Client: A phenylalanine sits among leucines in a helical patch on my target, nuclease SbcCD subunit D from Actinomycetes. I have a 94-residue minibinder designed against that patch.

Target sequence: MRLLHTSDWHLGRSFHGVGMLDAQRNFIEQLLAVVREQSVDVVLIAGDVYDRALPGLDVVKLLDDALVRITDAGAKVVLTSGNHDSAIRLGFASRLLERGGVHLRTRVEDLDSPVLFPLDSDHCAAQPGAPVVAVYGIPYLEPRLVAERLGTQTPSHFDVTQAAVELIREDIARRSEAGPVHSVVLAHTFASGGITSDSERDLSIGGLGAVPLDLFDGFGYTALGHLHGRQELSERVRYSGSPLAYSFSEARHRKVRG

Starting binder: GLSEVLKELAEQGLISVQEIVDFIVHQLILFDRLGVKLSQSDVEGLARTNILWVMYKFGYEATEEEIQEEIQKIKKKVLKEIKKQRPDLYNAIQ

Predicted structure:
């Protein structure tokens, strides 16, 4: 199974008052070329497809065209929400997208409800006990908003992320009783393992809300968004980086993971 | 009520009912192209989601009765436009 990891599309964003729609169209074309050329099975989008909550019609059409063309090329889509998420993306439309094969993991209630793909090539013939790839999505977790629902005593980024990961591990354990599970975690968060040297479980990374890298130990792959530079924090934990240049340092980066 | 709020937002150039209708029509055509089997309750759900988002975005409150009245007005306009653009989809929506 081949996974493409991308993040932080921010469709509809302007740069110095100038729309970037043509550049975003060009990114979408290059993404689709990779999906076809590399026979990508699943596109993982680790946060923020839209820049704003109610985008203009041309921005909606751009995403709609991309989603349809990704599915026409034979790939499924799994995406999470980021720190720019809105109530509209959590609304009724997400249910309809799910029924169309575009899988959104944007709600705390869905943390332990993975998208399941057969590990073998036959999508319509999953049998009991056959190996699966289970894709879990952790949306951006605002601690004060989710701590009570997750049962944490302290509304910290560490505590809510730890609670989310524990729910995922419990579901993996339960599913593993029925057959092999290859886990993929899609998350929009700041992981501290590669950037700060001395504060893994400490709020001293400041107001950035960083979580220790070791929270993601044991998953088959962890696909992160939130940071725009491509980073390999460990063999199995990565940031894809921004797909579009929003600064001079990002102009040379095109982030596609196969 | 909510109808007056939407008229004021349109006069201010912020958002209009027609823009909401056009957006929902586009969503329905998208979902149809993805192979989603659509119903009239799906149209109502999309109308509700967009109405609630407008209320959230612009800080307005409304009763459930006002929301339901606006849902039915928007659904009627959406279905009229679908019948015009995509009569096959109109006939398939139950």
């Amino acid at each position: 199974m081949r996974l493409l990891h991308t993040s932080d599309w921010h469709l509809g964003r302007s740069f110095h008052g100038v729309g970037m729609l043509d550049a975003q169209r060009n990114f979408i074309e290059q993404l689709l070329a990779v999906v076809r050329e590399q026979s990508v099975d699943v596109v993982l989008i680790a946060g923020d497809v839209y820049d704003r909550a109610l985008p203009g019609l041309d921005v909606v059409k751009l995403l709609d065209d991309a989603l349809v063309r990704i599915t026409d090329a034979g790939a499924k889509v799994v995406l999470t929400s980021g720190n720019h998420d809105s109530a509209i993306r959590l609304g009724f439309a997400s249910r309809l997208l799910e029924r169309g094969g575009v899988h959104l993991r944007t709600r705390v209630e869905d943390l332990d409800s993975p998208v399941l793909f057969p590990l073998d090539s036959d999508h319509c013939a999953a049998q009991p006990g056959a190996p699966v790839v289970a894709v879990y999505g952790i949306p951006y977790l605002e601690p004060r908003l989710v701590a009570e629902r997750l049962g944490t005593q302290t509304p910290s980024h560490f505590d809510v992320t730890q609670a989310a990961v524990e729910l995922i591990r419990e579901d993996i354990a339960r599913r593993s009783e029925a057959g092999p599970v290859h886990s993929v975690v899609l998350a929009h968060t700041f992981a501290s393992g590669g950037i700060t040297s001395d504060s893994e479980r400490d709020l001293s990374i400041g107001g950035l809300g960083a979580v220790p890298l070791d929270l993601f130990d044991g998953f088959g792959y962890t696909a992160l968004g939130h940071l725009h530079g491509r980073q390999e924090l460990s063999e199995r934990v990565r940031y894809s980086g921004s797909p579009l240049a929003y600064s001079f340092s990002e102009a040379r980066h095109r982030k596609v993971r196969g | 009520g909510l109808s007056e709020v939407l008229k004021e937002l349109a006069e201010q150039g912020l958002i209009s009912v027609q823009e909401i209708v056009d957006f929902i029509v586009h969503q329905l055509i998208l979902f149809d192209r993805l192979g989603v089997k659509l119903s009239q309750s799906d149209v109502e759900g999309l109308a509700r989601t967009n109405i609630l988002w407008v209320m959230y975005k612009f800080g307005y409150e409304a009763t459930e009765e006002e929301i339901q009245e606006e849902i039915q007005k928007i659904k009627k306009k959406v279905l009229k436009e679908i019948k015009k653009q995509r009569p096959d989809l109109y006939n398939a929506i139950q």

Consultant: That is the target's Phe92, and the binder faces the site mainly with its second and third helices. Every structure and change in binding I describe is computed, not measured. Each mutant is compared with the parent sequence, meaning the best design so far.

Client: Binder Leu30, in the second helix, rests against target Asp64. Does L30I favour or disfavour binding?

Consultant: It is predicted to do neither, so the parent sequence stays. Ile30 keeps that contact and also reaches target Val68. A similarly sized hydrophobic side chain seems to serve equally well.

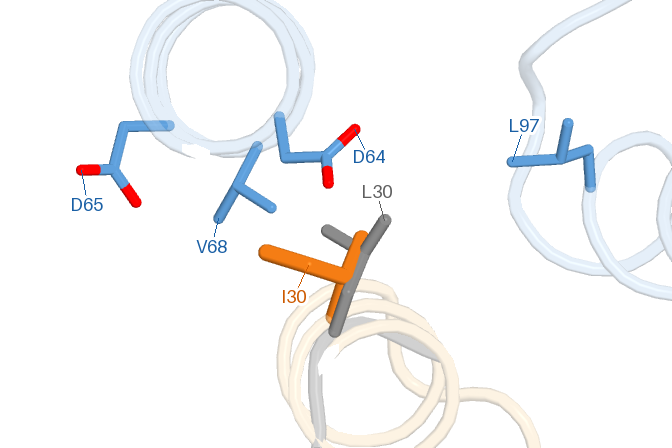
L30I near target Asp64, Asp65, Val68 and Leu97, with the old side chain gray, the new one orange and target residues blue. Here and below, any dashes link polar atoms that lie close in one sampled model; some don't hold up in repeat predictions, and the text doesn't count them.

Client: Binder Asp42, in the third helix, touches target Phe92 and Leu96 and forms a salt bridge with Arg99. What happens with D42N?

Consultant: Predicted binding deteriorates, and the edit is dropped. The mutant has no reliable placement on the target. Asparagine has much the same shape without the charge, so the lost attraction to Arg99 may be responsible.

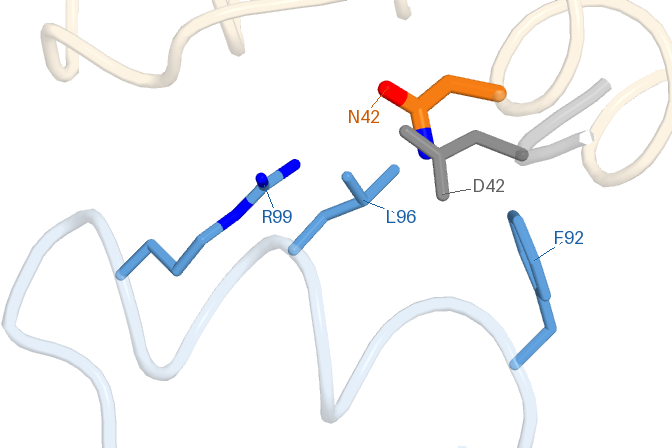
D42N near target Phe92, Leu96 and Arg99.

Client: Binder Phe31 lies against target Ala93, Leu96 and Leu97, and binder Leu46 against Phe92, Ala93 and Leu96. How does F31H with L46M fare?

Consultant: It fares far worse in the prediction and is discarded. The binding arrangement becomes uncertain. Polar histidine may suit this greasy patch poorly, but flexible methionine could also be to blame.

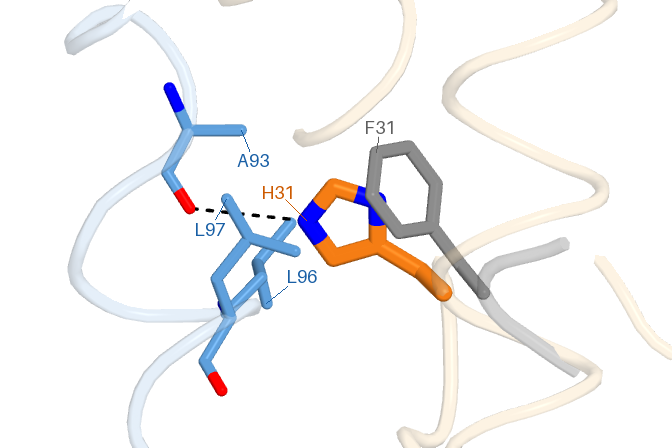
F31H near target Ala93, Leu96 and Leu97.

Client: Binder Leu30 meets target Asp64, while binder Leu34 contacts Val68 and Thr71. Is binding impaired by L30Y with L34M?

Consultant: Yes, it is predicted to be impaired, so neither is kept. No dependable complex emerges. Tyrosine's bulk or methionine's different shape might spoil the fit, though the pair cannot tell us which.

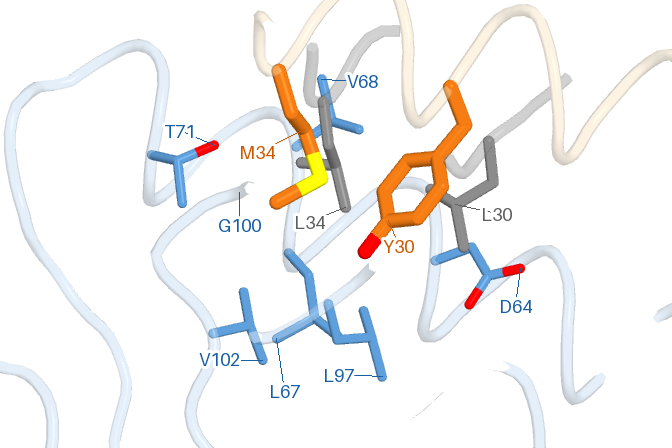
L30Y and L34M near target Asp64, Leu67, Val68, Thr71 and Leu97.

Client: Binder Asn50, in the third helix, only grazes target Leu54. Does N50Q favour or disfavour binding?

Consultant: It favours predicted binding, and this mutant becomes the parent sequence. Gln50 hydrogen-bonds to target Arg89, probably because the extra methylene brings its amide within reach. Binder Arg33 also gains a salt bridge with target Asp72.

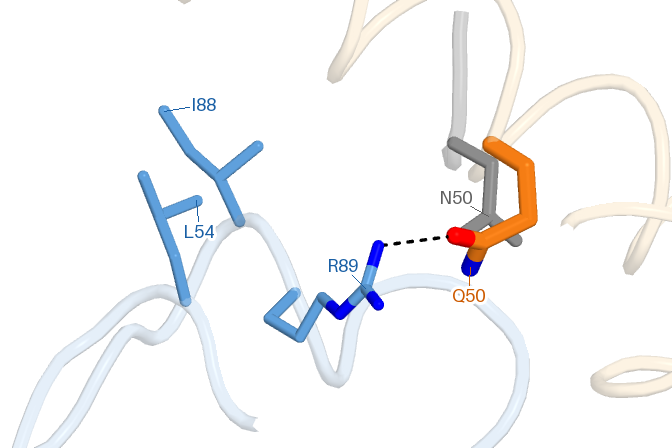
N50Q near target Leu54, Ile88 and Arg89.

Client: Binder His26 leans on target Lys61, and binder Phe31 on Ala93, Leu96 and Leu97. What happens with H26F and F31Y together?

Consultant: Modelled binding stays level, and we keep the parent sequence. Both new rings touch the same target residues as the old ones. The swaps seem tolerated, although opposing effects could cancel.

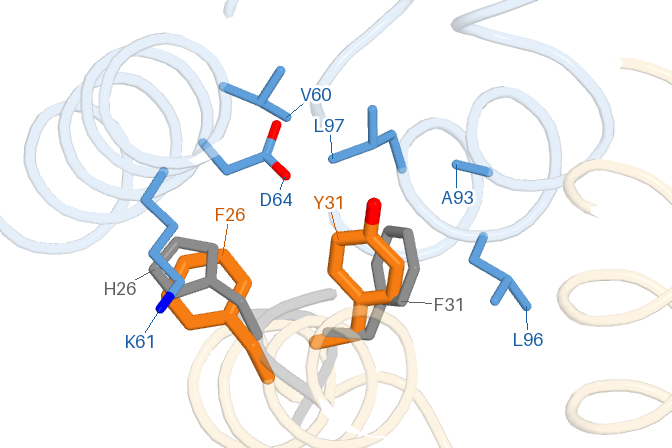
H26F and F31Y near target Val60, Lys61, Asp64, Ala93, Leu96 and Leu97.

Client: Binder Gln27, in the second helix, just brushes target Ala93. How does Q27L fare?

Consultant: About equally, by prediction, so it is not adopted here. Leu27 also only skims Ala93, apparently burying little. Nearby contacts shuffle without net benefit, with binder Phe23 leaving target Leu57 and Val60 for Arg89.

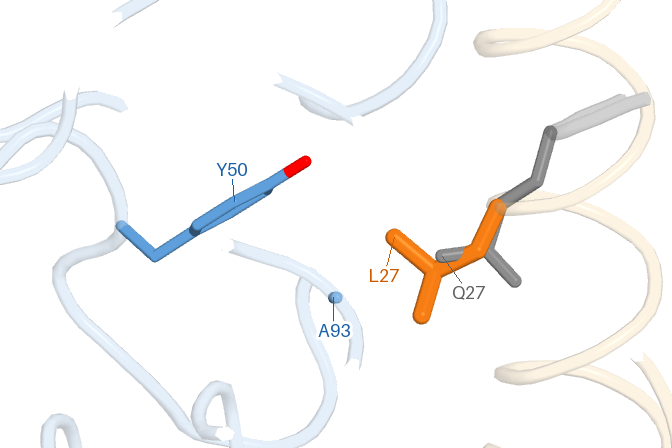
Q27L near target Tyr50 and Ala93.

Client: Binder Leu38, in a loop, makes slight contact with target Leu96. Is binding impaired by L38M?

Consultant: No, it is predicted to be preserved, and the parent sequence stands. Met38 has no persistent partner on the target, which suggests this position contributes little.

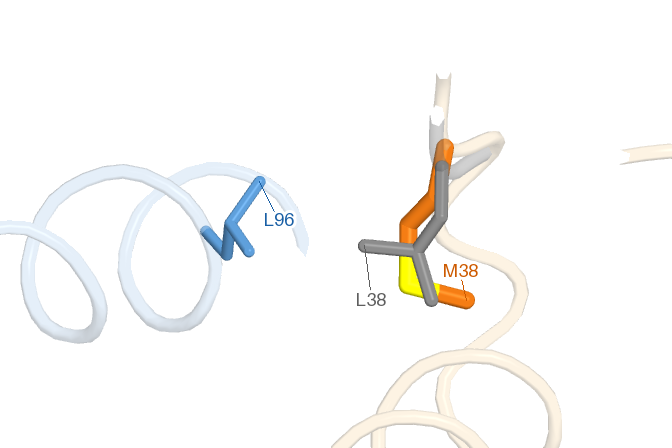
L38M near target Leu96.

Client: Back to binder Phe31, against target Ala93, Leu96 and Leu97. Does F31I favour or disfavour binding?

Consultant: It strongly favours predicted binding, giving us a new parent sequence. Ile31 keeps Leu96 and Leu97 but gives up Ala93. Binder Leu30 shifts from target Val68 to Leu97, and binder Arg33 trades target Asp72 for Asp65. A compact hydrophobic side chain may let the helix settle better than a ring does, which would fit the results of the histidine and tyrosine mutants.

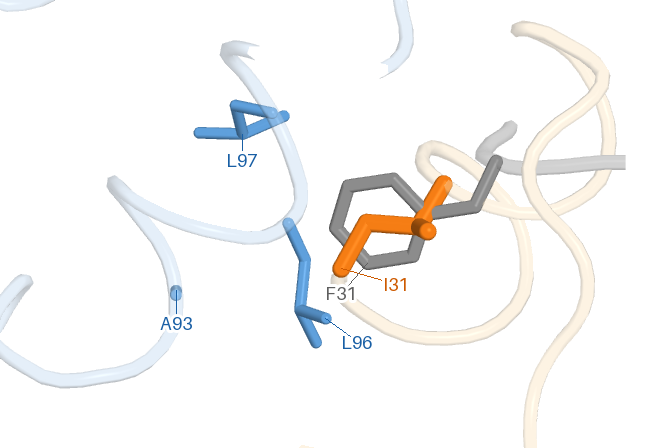
F31I near target Ala93, Leu96 and Leu97.

Client: Binder Leu34 now contacts target Val68, Thr71 and Val102, while binder Asp42 touches Leu96. What happens with L34V and D42L?

Consultant: Predicted binding deteriorates sharply, so both are dropped. The complex is too uncertain to read contacts from. Valine may be too short to fill leucine's place, and Leu42 removes a charge, as Asn42 did. However, the bridge to target Arg99 is already absent in this parent sequence, and neither edit can be singled out.

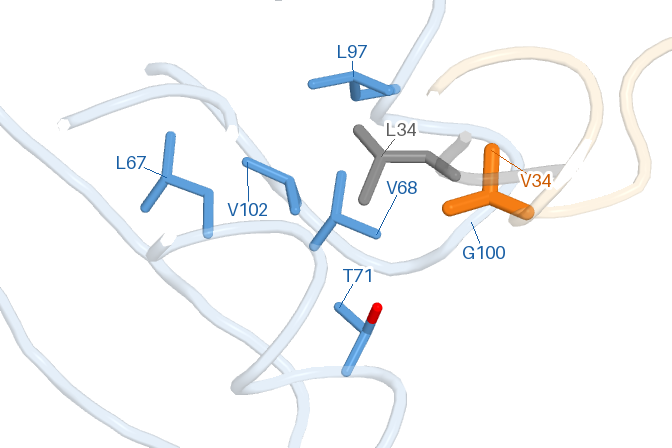
L34V near target Leu67, Val68, Thr71, Leu97, Gly100 and Val102.

Client: Binder Gln27 now lightly touches target Arg89, Leu90 and Ala93, and binder Leu46 sits on Phe92, Ala93 and Leu96. How does Q27L with L46I fare?

Consultant: It fares better in the prediction, and both edits enter the parent sequence. Leu27 packs against target Leu90, while Ile46 keeps Phe92 and Ala93 but releases Leu96. Binder Ile15, Phe23 and Leu30 gain target Leu54, Leu90 and Leu67 respectively, though binder Thr49 loses its hydrogen bond to the Phe92 backbone. Broader hydrophobic packing is a plausible reason. Q27L alone made no difference earlier, but that was before F31I, so I cannot credit either edit separately.

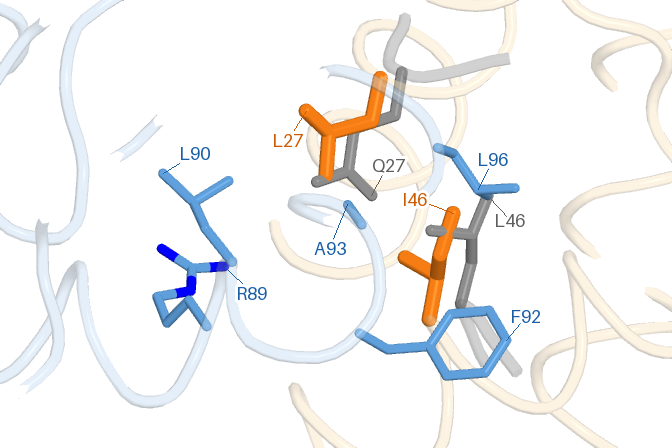
Q27L and L46I near target Arg89, Leu90, Phe92, Ala93 and Leu96.

Client: Binder Lys57, in the third helix, forms a salt bridge with target Asp85. Is binding impaired by K57E?

Consultant: Yes, predicted binding is impaired, and Lys57 stays. Glu57 puts a negative charge beside Asp85, probably replacing attraction with repulsion. Binder Thr49 also loses its contacts with target Phe92 and the Arg89 backbone.

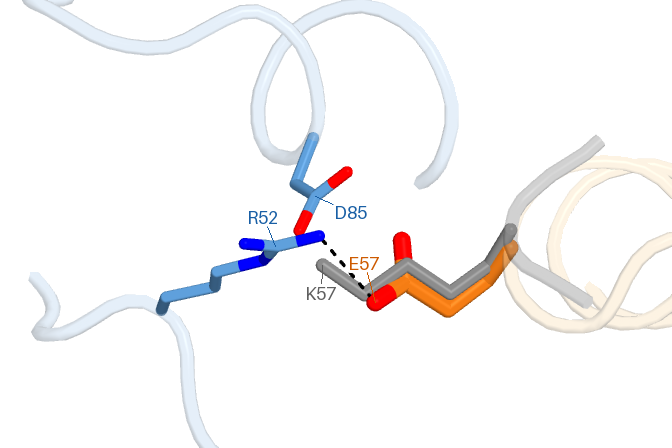
K57E near target Arg52 and Asp85.

Client: Binder Leu34 nestles against target Val68, Thr71 and Val102. Does L34F favour or disfavour binding?

Consultant: It disfavours predicted binding and is not kept. Phe34 retains those partners and adds target Leu67, Leu97 and Gly100, but binder Leu30 loses Leu67 and binder Trp53 loses target Ala53. The ring may crowd its neighbours, so touching more need not mean fitting better. A need for leucine's size and shape would also fit the methionine and valine mutants, though each carried another edit.

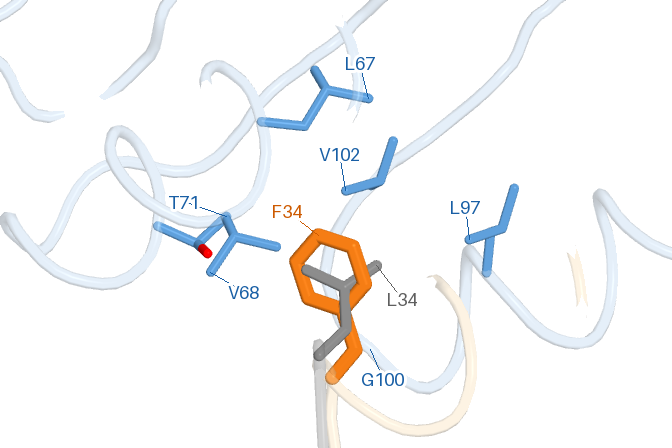
L34F near target Leu67, Val68, Thr71, Leu97, Gly100 and Val102.

Client: Take binder Lys57 again, paired with target Asp85. What happens with K57N?

Consultant: Computed binding deteriorates, so the parent sequence is unchanged. Asn57 hardly reaches Asp85, binder Trp53 loses its hydrogen bond to that aspartate, and binder Thr49 and Gln50 lose contacts with target Arg89. Since a neutral residue also does worse, the salt bridge itself probably matters, beyond avoiding repulsion.

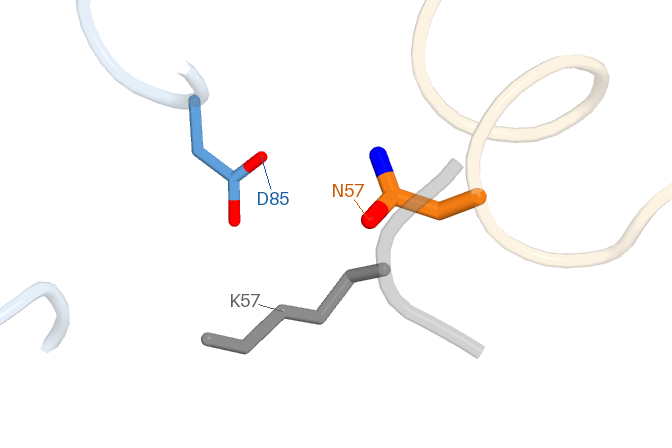
K57N near target Asp85.

Client: Which design comes out best overall?

Consultant: The one carrying Q27L, F31I, L46I and N50Q. It is predicted to bind far better than the starting binder, with a confidently modelled interface.

Final binder: GLSEVLKELAEQGLISVQEIVDFIVHLLILIDRLGVKLSQSDVEGIARTQILWVMYKFGYEATEEEIQEEIQKIKKKVLKEIKKQRPDLYNAIQ

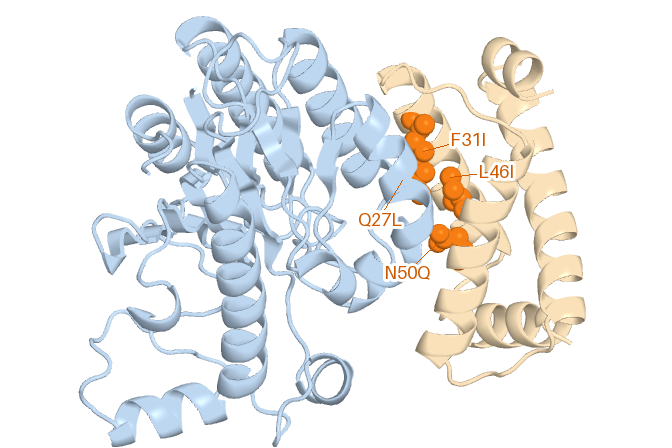
The whole final complex, with the target pale blue, the binder pale orange and side chains that differ from the start as orange spheres.

Client: So what does this target want from a binder?

Consultant: The predictions favour aliphatic side chains over its hydrophobic centre. The clearest case is binder Ile31 against target Leu96 and Leu97, along with Leu34 against Val68, Thr71 and Val102. Binder Leu27 on target Leu90 and Ile46 on Phe92 and Ala93 are supported as a pair, and binder Leu30 tolerates isoleucine.

Around that centre, they favour polar partners with enough reach: binder Gln50 for target Arg89 and positively charged Lys57 for Asp85. Binder Asp42 is worth keeping, although its final contact with target Leu96 does not explain why. Binder Phe23, Arg33, Thr49 and Trp53 also carry modelled contacts, but no edit probes them.

The predictions argue against a ring at binder position 31 or 34, replacing Asp42 with a neutral residue, and putting an acidic or short neutral side chain at position 57, opposite the target's Asp85.